Q: What is the target?

A: It is a protein with a cro/C1-type helix-turn-helix domain, a fold commonly used to bind DNA. The binder is an antibody Fv.

Q: Here is the target sequence: MVKPTRVTNSIRIIREGAGLTQAELAAQIGVTRQTLIAIEQGKYSPSLELAFQIARVFAVGLDDIFQYPADPSAKERS

And here is the starting Fv: VH: EVQLQQSGPELVKPGASVKISCKASGYVYKLTVFNWVKQSHGKSLEWIGNIKLLDGSTSYNQKFKGKATLTVDKSSTTAYMELRSLTSEDSAVYYCTRGTEGFPGFRYWGQGTTLTVSS VL: DIVMTQSHKFMSTSVGDRVSITCKASQDISNALAWYQQKPGQSPKLLIYSASDRYTGVPDRFTGSGSGTDFTFTISSVQAEDLAVYYCQQEYSEPYTFGGGTKLEIK

Computed backbone of the complex, before any changes:
């Protein structure tokens, strides 16, 4: 899974609000620190399993962490 | 951005009480723990106690039981410390900190509140 | 209460030097030790937790080591901005206690 993603996320914001380091969150969800950094930067989407694990760490819903932005062209049609 | 903003300096007379506030801003995780720390002039740091945001449960250093009372307002994400029966020995800078249950270290610190008890 | 002892109250050093600050616990605290930096006029800032883990944004020149009762905090190449008081703290058992602090002076 190495293709670009439109999925955006708020993982860094939520992680920093909880005071966790990248290494700590990575350990909680069973990935390397480098993998978490790439996910936070939006370089690729996590698997559905991993996305739910992140949501469970913070006891929030997927929509609180991940977003799929509106189609950029949709604004021009209205 | 994660911030802790404490209430301003207090100058009070012996025997009075004071209530210091500590407002958390940015994303405030539900398992947040607020710790309070005293620093007397030219001296080390003393842990006063902590309070959990989720259920308001507290833990106190025995030295400060009867002196300090910790509360929290979940809706404003603000922690409070009330110090009662003030004496000159209570004059210090008081810090609040913000961390997460199960994760070590006092990770975020307020700017400190200077309390001066003078007749 | 667990007593945390920093044997040196003051240390003087020069930019570029290596300096080590020690902290001794009155009983075994495993790795439940943190190091804080307090610059003049500022709040303490977490540098090291769990004896050796650097917190977010802490430069590589700051390291911690040790376990049990004997702990060391090292600055590998001191910078002018490292002028501060350094405190160790145990989180093994309540009440959480701090060392007396070591003031690092830069010549």
């Amino acid at each position: 899974m190495v293709k670009p993603t439109r999925v955006t996320n708020s993982i860094r914001i939520i992680r920093e609000g909880a005071g966790l380091t990248q290494a700590e969150l990575a350990a909680q969800i069973g990935v390397t620190r480098q993998t978490l950094i790439a996910i936070e930067q939006g370089k690729y989407s996590p698997s559905l399993e991993l996305a739910f694990q992140i949501a469970r760490v913070f006891a929030v819903g997927l929509d609180d962490i991940f977003q799929y932005p509106a189609d950029p062209s949709a604004k021009e049609r209205s | 951005e994660v911030q802790l903003q404490q209430s301003g300096p207090e100058l009070v007379k012996p025997g009075a009480s004071v209530k210091i506030s500590c407002k958390a801003s940015g994303y405030v995780y539900k398992l947040t723990v607020f710790n309070w720390v005293k620093q007397s002039h030219g001296k080390s740091l003393e842990w006063i106690g902590n309070i959990k945001l989720l259920d308001g449960s507290t833990s106190y250093n025995q030295k400060f039981k009867g002196k300090a009372t910790l509360t929290v307002d979940k809706s404003s994400t603000t922690a409070y410390m009330e110090l009662r029966s003030l004496t000159s020995e209570d004059s210090a800078v008081y810090y609040c900190t913000r961390g997460t249950e199960g994760f070590p270290g006092f990770r975020y610190w307020g700017q400190g509140t200077t309390l001066t008890v003078s007749s | 209460d667990i007593v945390m002892t920093q044997s040196h109250k003051f240390m003087s050093t020069s930019v570029g030097d290596r300096v080590s600050i020690t902290c001794k616990a009155s009983q075994d605290i495993s790795n439940a030790l943190a190091w804080y930096q307090q610059k003049p006029g500022q709040s303490p800032k977490l540098l090291i937790y769990s004896a050796s883990d650097r917190y977010t944004g802490v430069p590589d020149r700051f390291t911690g080591s040790g376990s049990g009762t004997d702990f060391t905090f090292t600055i590998s190449s001191v910078q002018a901005e490292d002028l501060a008081v350094y405190y160790c703290q145990q989180e093994y058992s309540e009440p959480y206690t701090f060392g007396g602090g070591t003031k690092l002076e830069i010549k």

Where do they meet?

A: The site centres on the target's stretch from I13 to Q28, two helical segments joined by the loop G19, L20 and T21, with F58 and A59 nearby. Numbering is sequential along each chain, rather than by an antibody scheme. Every structure and every effect on binding discussed here is computed, not measured.

Q: Each round is compared with the best design so far, the reference. What does heavy-chain T100→Y, in CDR-H3, do to the starting design?

A: It is predicted to impair binding. T100 hydrogen-bonds to the backbone of target A18 and packs against L20, whereas the tyrosine variant has no reliable pose. The ring may lack room in these surroundings.

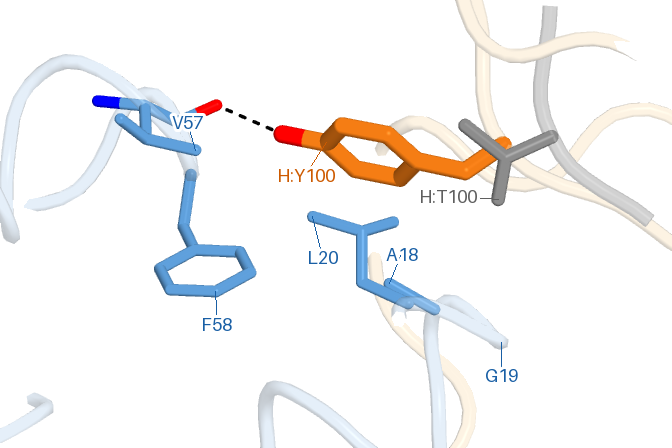
Heavy-chain T100→Y near target A18, L20 and F58, with the old side chain gray, the new one orange and target residues blue. Here and below, any dashes link polar atoms that lie close in one sampled model; a bond that most other predictions lack is treated as absent in the text.

Q: What about heavy-chain R107→A, in the same loop?

A: Binding is predicted to be greatly impaired. R107 lies against target G19, hydrogen-bonds to its backbone and forms a salt bridge with E24. Alanine has neither the reach nor the charge, and the complex becomes uncertain.

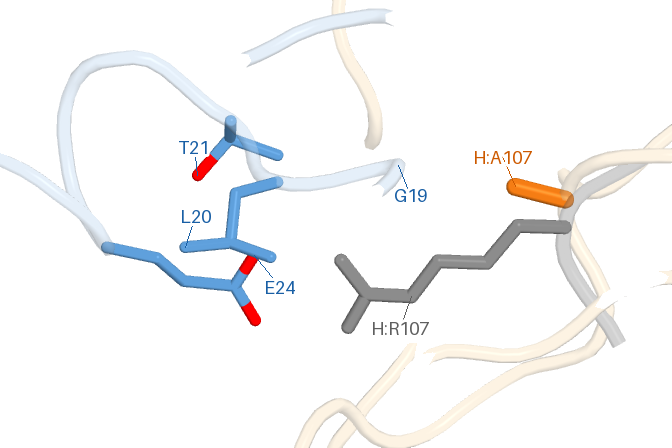
Heavy-chain R107→A, overlaid on the reference pose, near target G19 and E24.

Q: And its neighbour, heavy-chain Y108→A?

A: This substitution is predicted to impair binding severely. Y108 hydrogen-bonds to the backbone of target E16 and covers G19; with alanine, no dependable pose emerges. Glycine leaves the backbone exposed, which probably suits a broad ring.

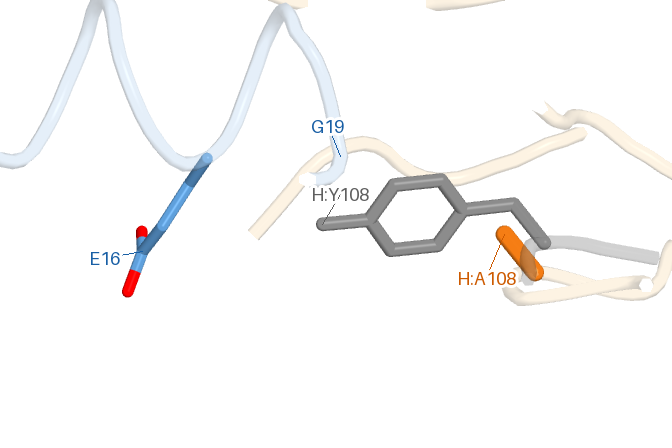
Heavy-chain Y108→A near target E16 and G19.

Q: How does heavy-chain R107→T fare?

A: It is predicted to impair binding sharply. Threonine can hydrogen-bond, but it is short and neutral, and the variant cannot be placed with confidence. Polarity alone seems unable to replace arginine's links to target G19 and E24.

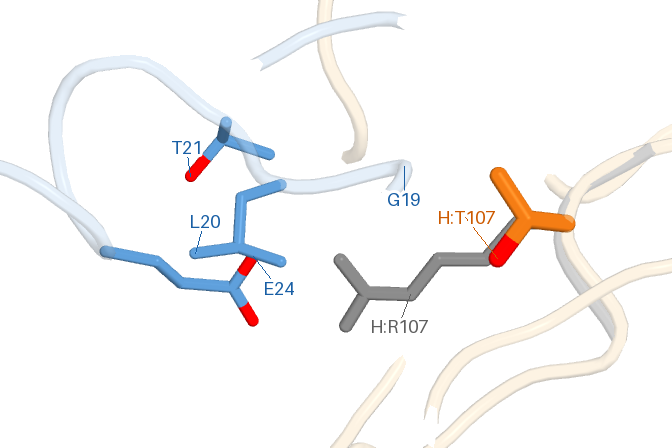
Heavy-chain R107→T, overlaid on the reference pose, near target G19 and E24.

Q: What happens with heavy-chain Y108→M?

A: Methionine is predicted to impair binding. It only grazes target E16, G17 and G19, without tyrosine's hydrogen bond. Heavy-chain R107 also stops packing on G19, although heavy-chain K30 gains a hydrogen bond to the backbone of target A59. A flexible chain appears to cover this patch less well than a ring.

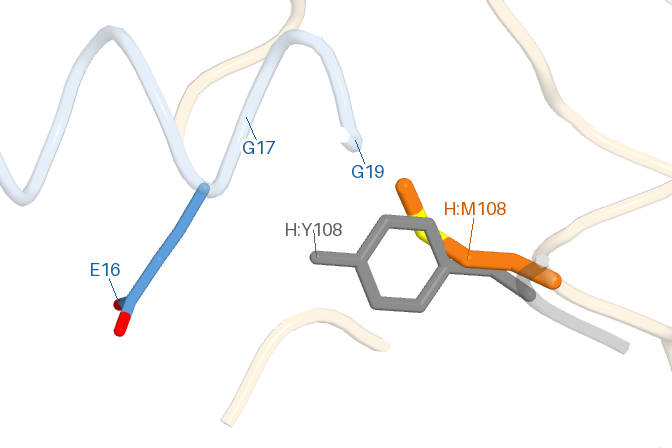
Heavy-chain Y108→M near target E16, G17 and G19.

Q: And heavy-chain R107→W?

A: Binding is predicted to be heavily impaired, and the pose is unresolved. Tryptophan offers bulk but no positive charge for target E24. Together with alanine and threonine, it suggests a need for arginine's combination of charge, reach and hydrogen bonding.

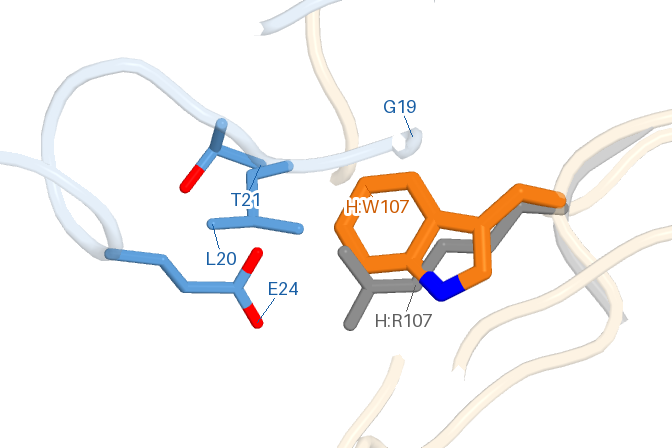
Heavy-chain R107→W, overlaid on the reference pose, near target G19 and E24.

Q: What does heavy-chain Y29→V do in CDR-H1?

A: It is predicted to improve binding, and joins the reference. Y29 packs against target A18 and F58 and hydrogen-bonds to the backbone of V57; valine keeps only A18. Elsewhere, heavy-chain K30 gains a hydrogen bond to the backbone of target A59, heavy-chain L31 meets A59, and light-chain Y55 meets G19. Heavy-chain Y27 and F103 lose their contacts with target G17 and E24, respectively. The smaller side chain may let the Fv settle differently.

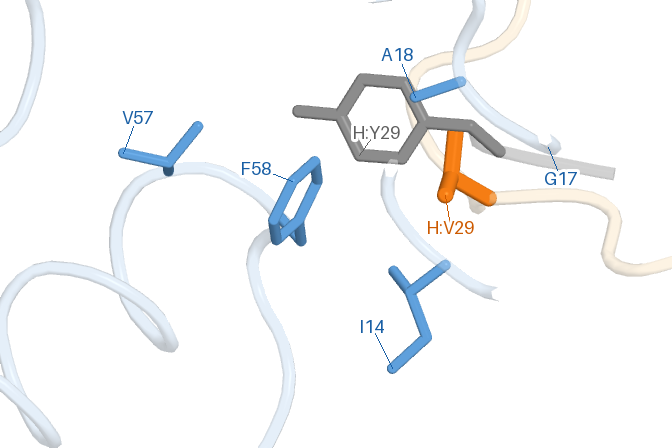
Heavy-chain Y29→V near target A18, V57 and F58.

Q: What about light-chain Y55→P, in CDR-L2?

A: Proline is predicted to impair binding greatly. Y55 hydrogen-bonds to the backbone of target G19 and rests on G19 and T21, while the variant has no trustworthy pose. Proline removes the aromatic ring and hydroxyl, and may also distort the CDR.

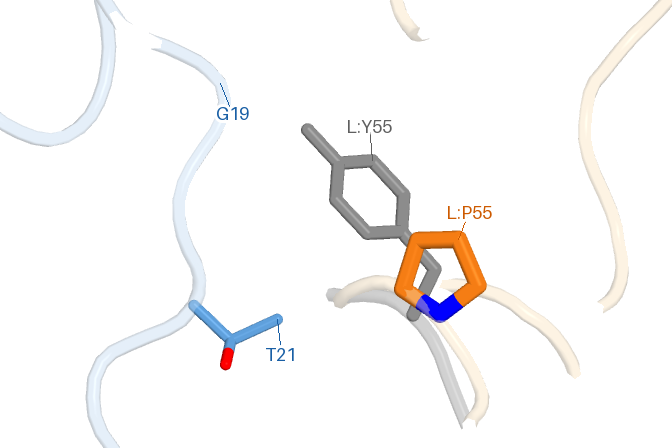
Light-chain Y55→P near target G19 and T21.

Q: And heavy-chain Y108→N?

A: It is predicted to impair binding severely. Tyrosine's hydrogen bond and packing at target E16 and G19 give way to no stable contact, though heavy-chain V2 now touches target G17. Like alanine, asparagine is probably too small to cover the patch.

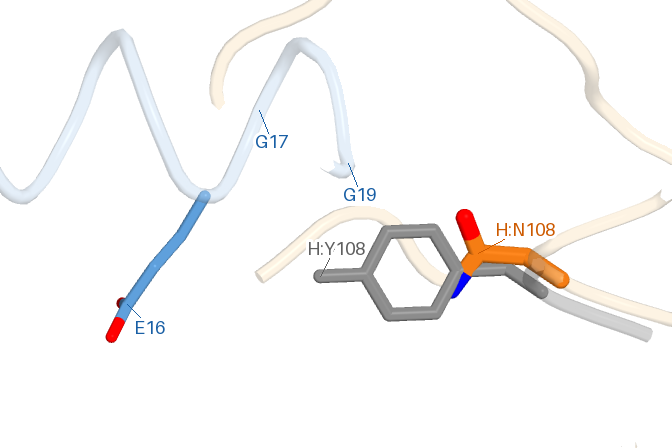
Heavy-chain Y108→N near target E16, G17 and G19.

Q: How does heavy-chain F103→M, in CDR-H3, compare?

A: Binding is predicted to be strongly impaired. F103 packs against target L20 and Q28, but methionine retains only L20, and light-chain Y55 loses its packing on target G19. The flat ring seems to span a surface that methionine cannot.

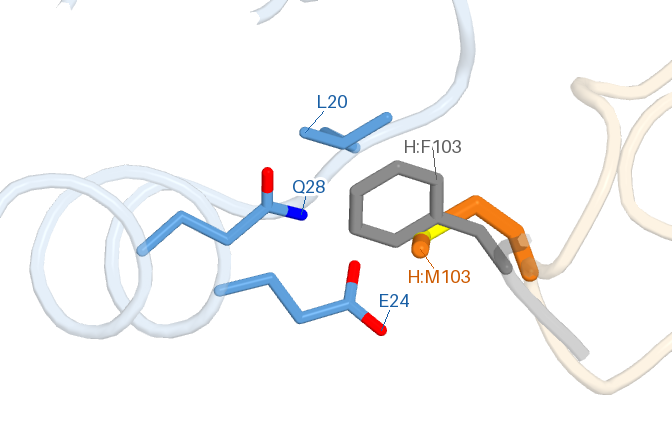
Heavy-chain F103→M near target L20, E24 and Q28.

Q: What about light-chain Y49→F, in the framework?

A: This is predicted to improve binding, so the reference now carries it along with heavy-chain V29. Y49 hydrogen-bonds to target E24 and packs against it. Phenylalanine gives up that bond but packs against both T21 and E24. The ring may sit better without its hydroxyl, while E24 still has heavy-chain R107 as a partner.

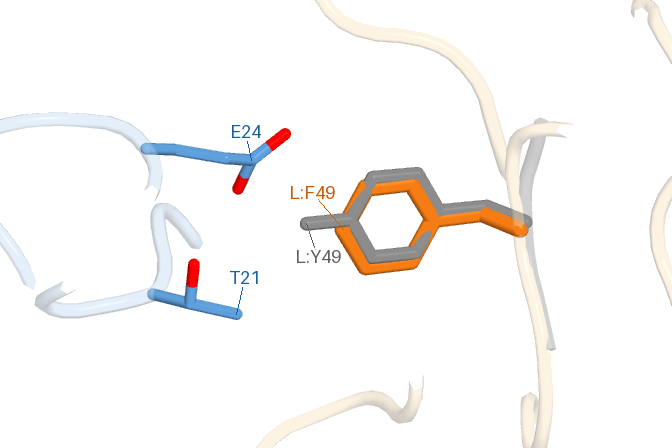
Light-chain Y49→F near target T21 and E24.

Q: And heavy-chain V29→N?

A: Asparagine is predicted to impair binding. Valine packs against target A18, which asparagine merely brushes. A polar amide is probably a poor match for alanine's methyl group.

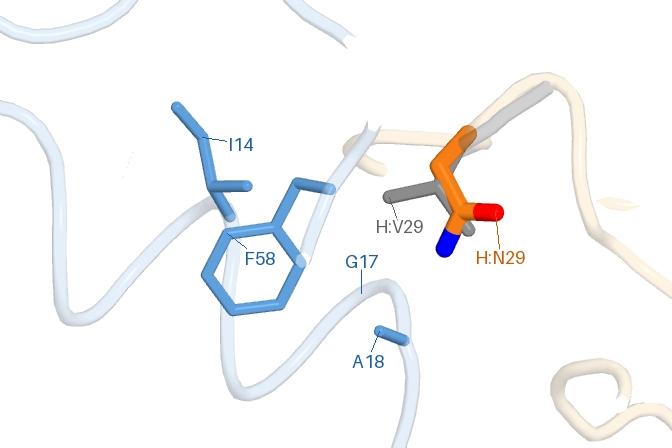
Heavy-chain V29→N near target A18 and F58.

Q: What does heavy-chain T100→Y do in the present reference?

A: It is predicted to leave binding about the same, so T100 stays. Threonine touches target A18 and hydrogen-bonds to its backbone. Tyrosine trades that bond for one to the backbone of V57, and packs against A18, L20 and F58. These resemble the contacts of the original heavy-chain Y29, so shrinking that residue may have made room, although the light chain has also changed since the first round.

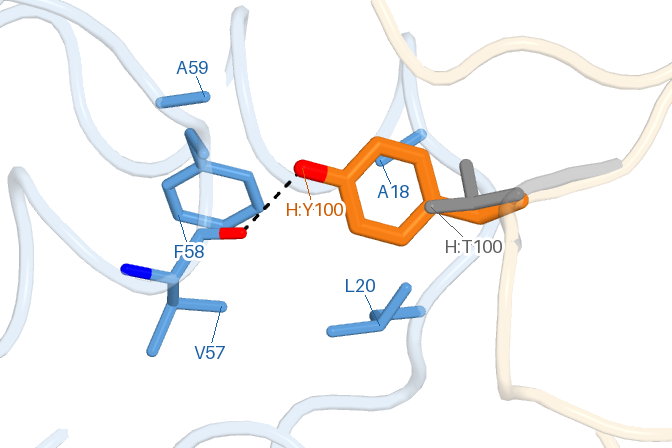
Heavy-chain T100→Y near target A18, L20, V57 and F58.

Q: And heavy-chain Y108→W?

A: Tryptophan is predicted to impair binding. It spreads over target E16, G17, A18 and G19 but lacks tyrosine's hydrogen bond to the E16 backbone. As with methionine, bulk seems to limit the damage without matching tyrosine.

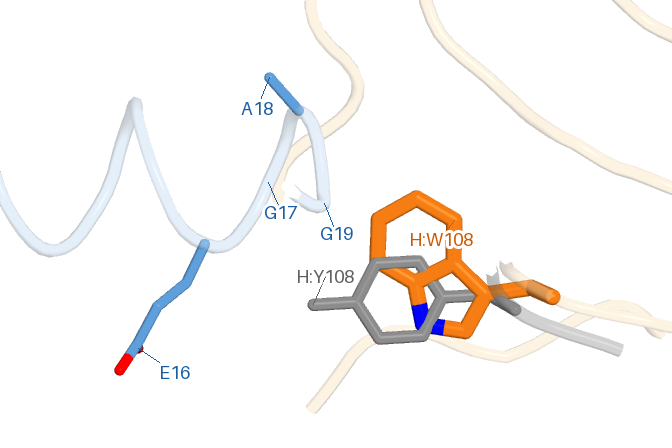
Heavy-chain Y108→W near target E16, G17, A18 and G19.

Q: What follows from heavy-chain F103→Y?

A: Binding is predicted to be greatly impaired. Phenylalanine rests on target L20 and Q28, yet one added hydroxyl leaves the pose in doubt. It might crowd the site or be buried without a partner, but the contacts cannot settle this.

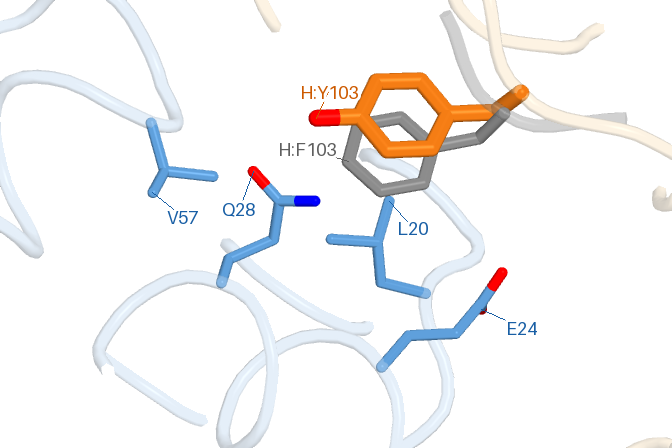
Heavy-chain F103→Y, overlaid on the reference pose, near target L20 and Q28.

Q: What about light-chain T56→L, in CDR-L2?

A: It is predicted to impair binding sharply. T56 only skims target T21, yet the leucine variant has no reliable pose. So light a contact does not explain so large an effect.

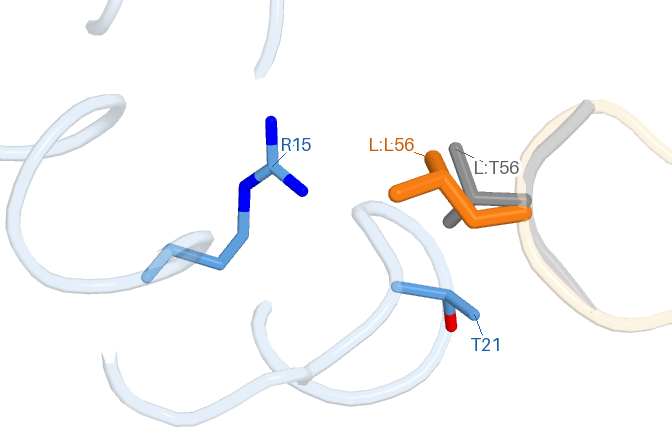
Light-chain T56→L, overlaid on the reference pose, near target R15 and T21.

Q: And heavy-chain V29→L?

A: Predicted binding is essentially unchanged, and valine stays. Leucine reaches beyond target A18 to I14, G17 and F58, with no clear benefit. Either aliphatic side chain appears to suit this nonpolar patch.

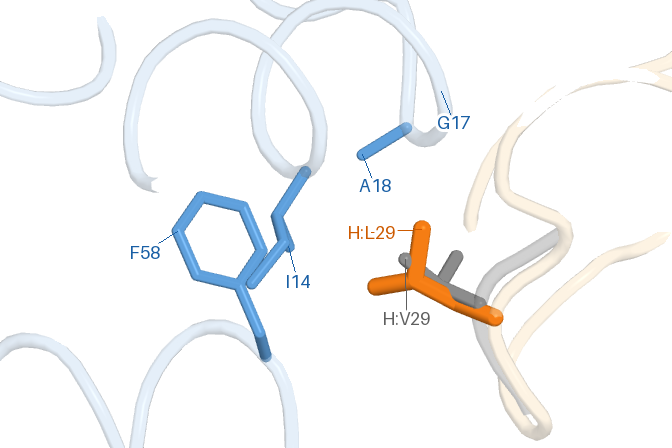
Heavy-chain V29→L near target I14, G17, A18 and F58.

Q: What does heavy-chain L31→K do in CDR-H1?

A: It is predicted to improve binding, and is kept. L31 packs against target A59, whereas lysine makes no lasting contact, and heavy-chain K30 also stops packing there. The contacts do not explain the gain, though lysine may tolerate exposure to water better.

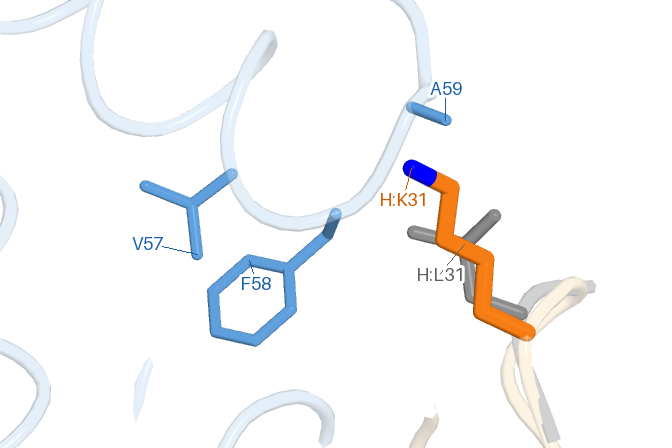
Heavy-chain L31→K near target F58 and A59.

Q: Which design is best overall?

A: The one with heavy-chain Y29→V and L31→K and light-chain Y49→F. Its modelled interface is confident, and the substitutions together are predicted to improve binding greatly over the start.

Its sequence is: VH: EVQLQQSGPELVKPGASVKISCKASGYVVKKTVFNWVKQSHGKSLEWIGNIKLLDGSTSYNQKFKGKATLTVDKSSTTAYMELRSLTSEDSAVYYCTRGTEGFPGFRYWGQGTTLTVSS VL: DIVMTQSHKFMSTSVGDRVSITCKASQDISNALAWYQQKPGQSPKLLIFSASDRYTGVPDRFTGSGSGTDFTFTISSVQAEDLAVYYCQQEYSEPYTFGGGTKLEIK

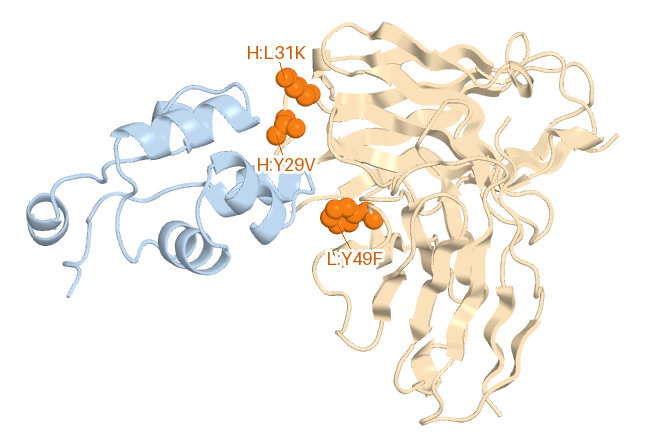
The whole final complex, with the target pale blue, the binder pale orange and side chains that differ from the start as orange spheres.

Q: So what does this target want from a binder?

A: The predictions favor hydrogen bonds to the target's backbone from E16 to G19. Heavy-chain Y108, R98, T100 and R107 and light-chain Y55 supply them, although R98 is never varied. Heavy-chain 107 needs arginine, which also pairs with target E24, and tyrosine is preferred at heavy-chain 108 and light-chain 55.

They also favor phenylalanine at heavy-chain 103, against target L20 and Q28, and at light-chain 49, against target T21 and E24. Valine or leucine suits heavy-chain 29, beside target A18, and lysine does better than leucine at heavy-chain 31.

They argue against replacing heavy-chain R107, Y108 or F103, against asparagine at heavy-chain 29, and against proline at light-chain 55 or leucine at light-chain 56. Tyrosine at heavy-chain 100 is neutral at best, and extra contacts alone are no reason to expect tighter binding.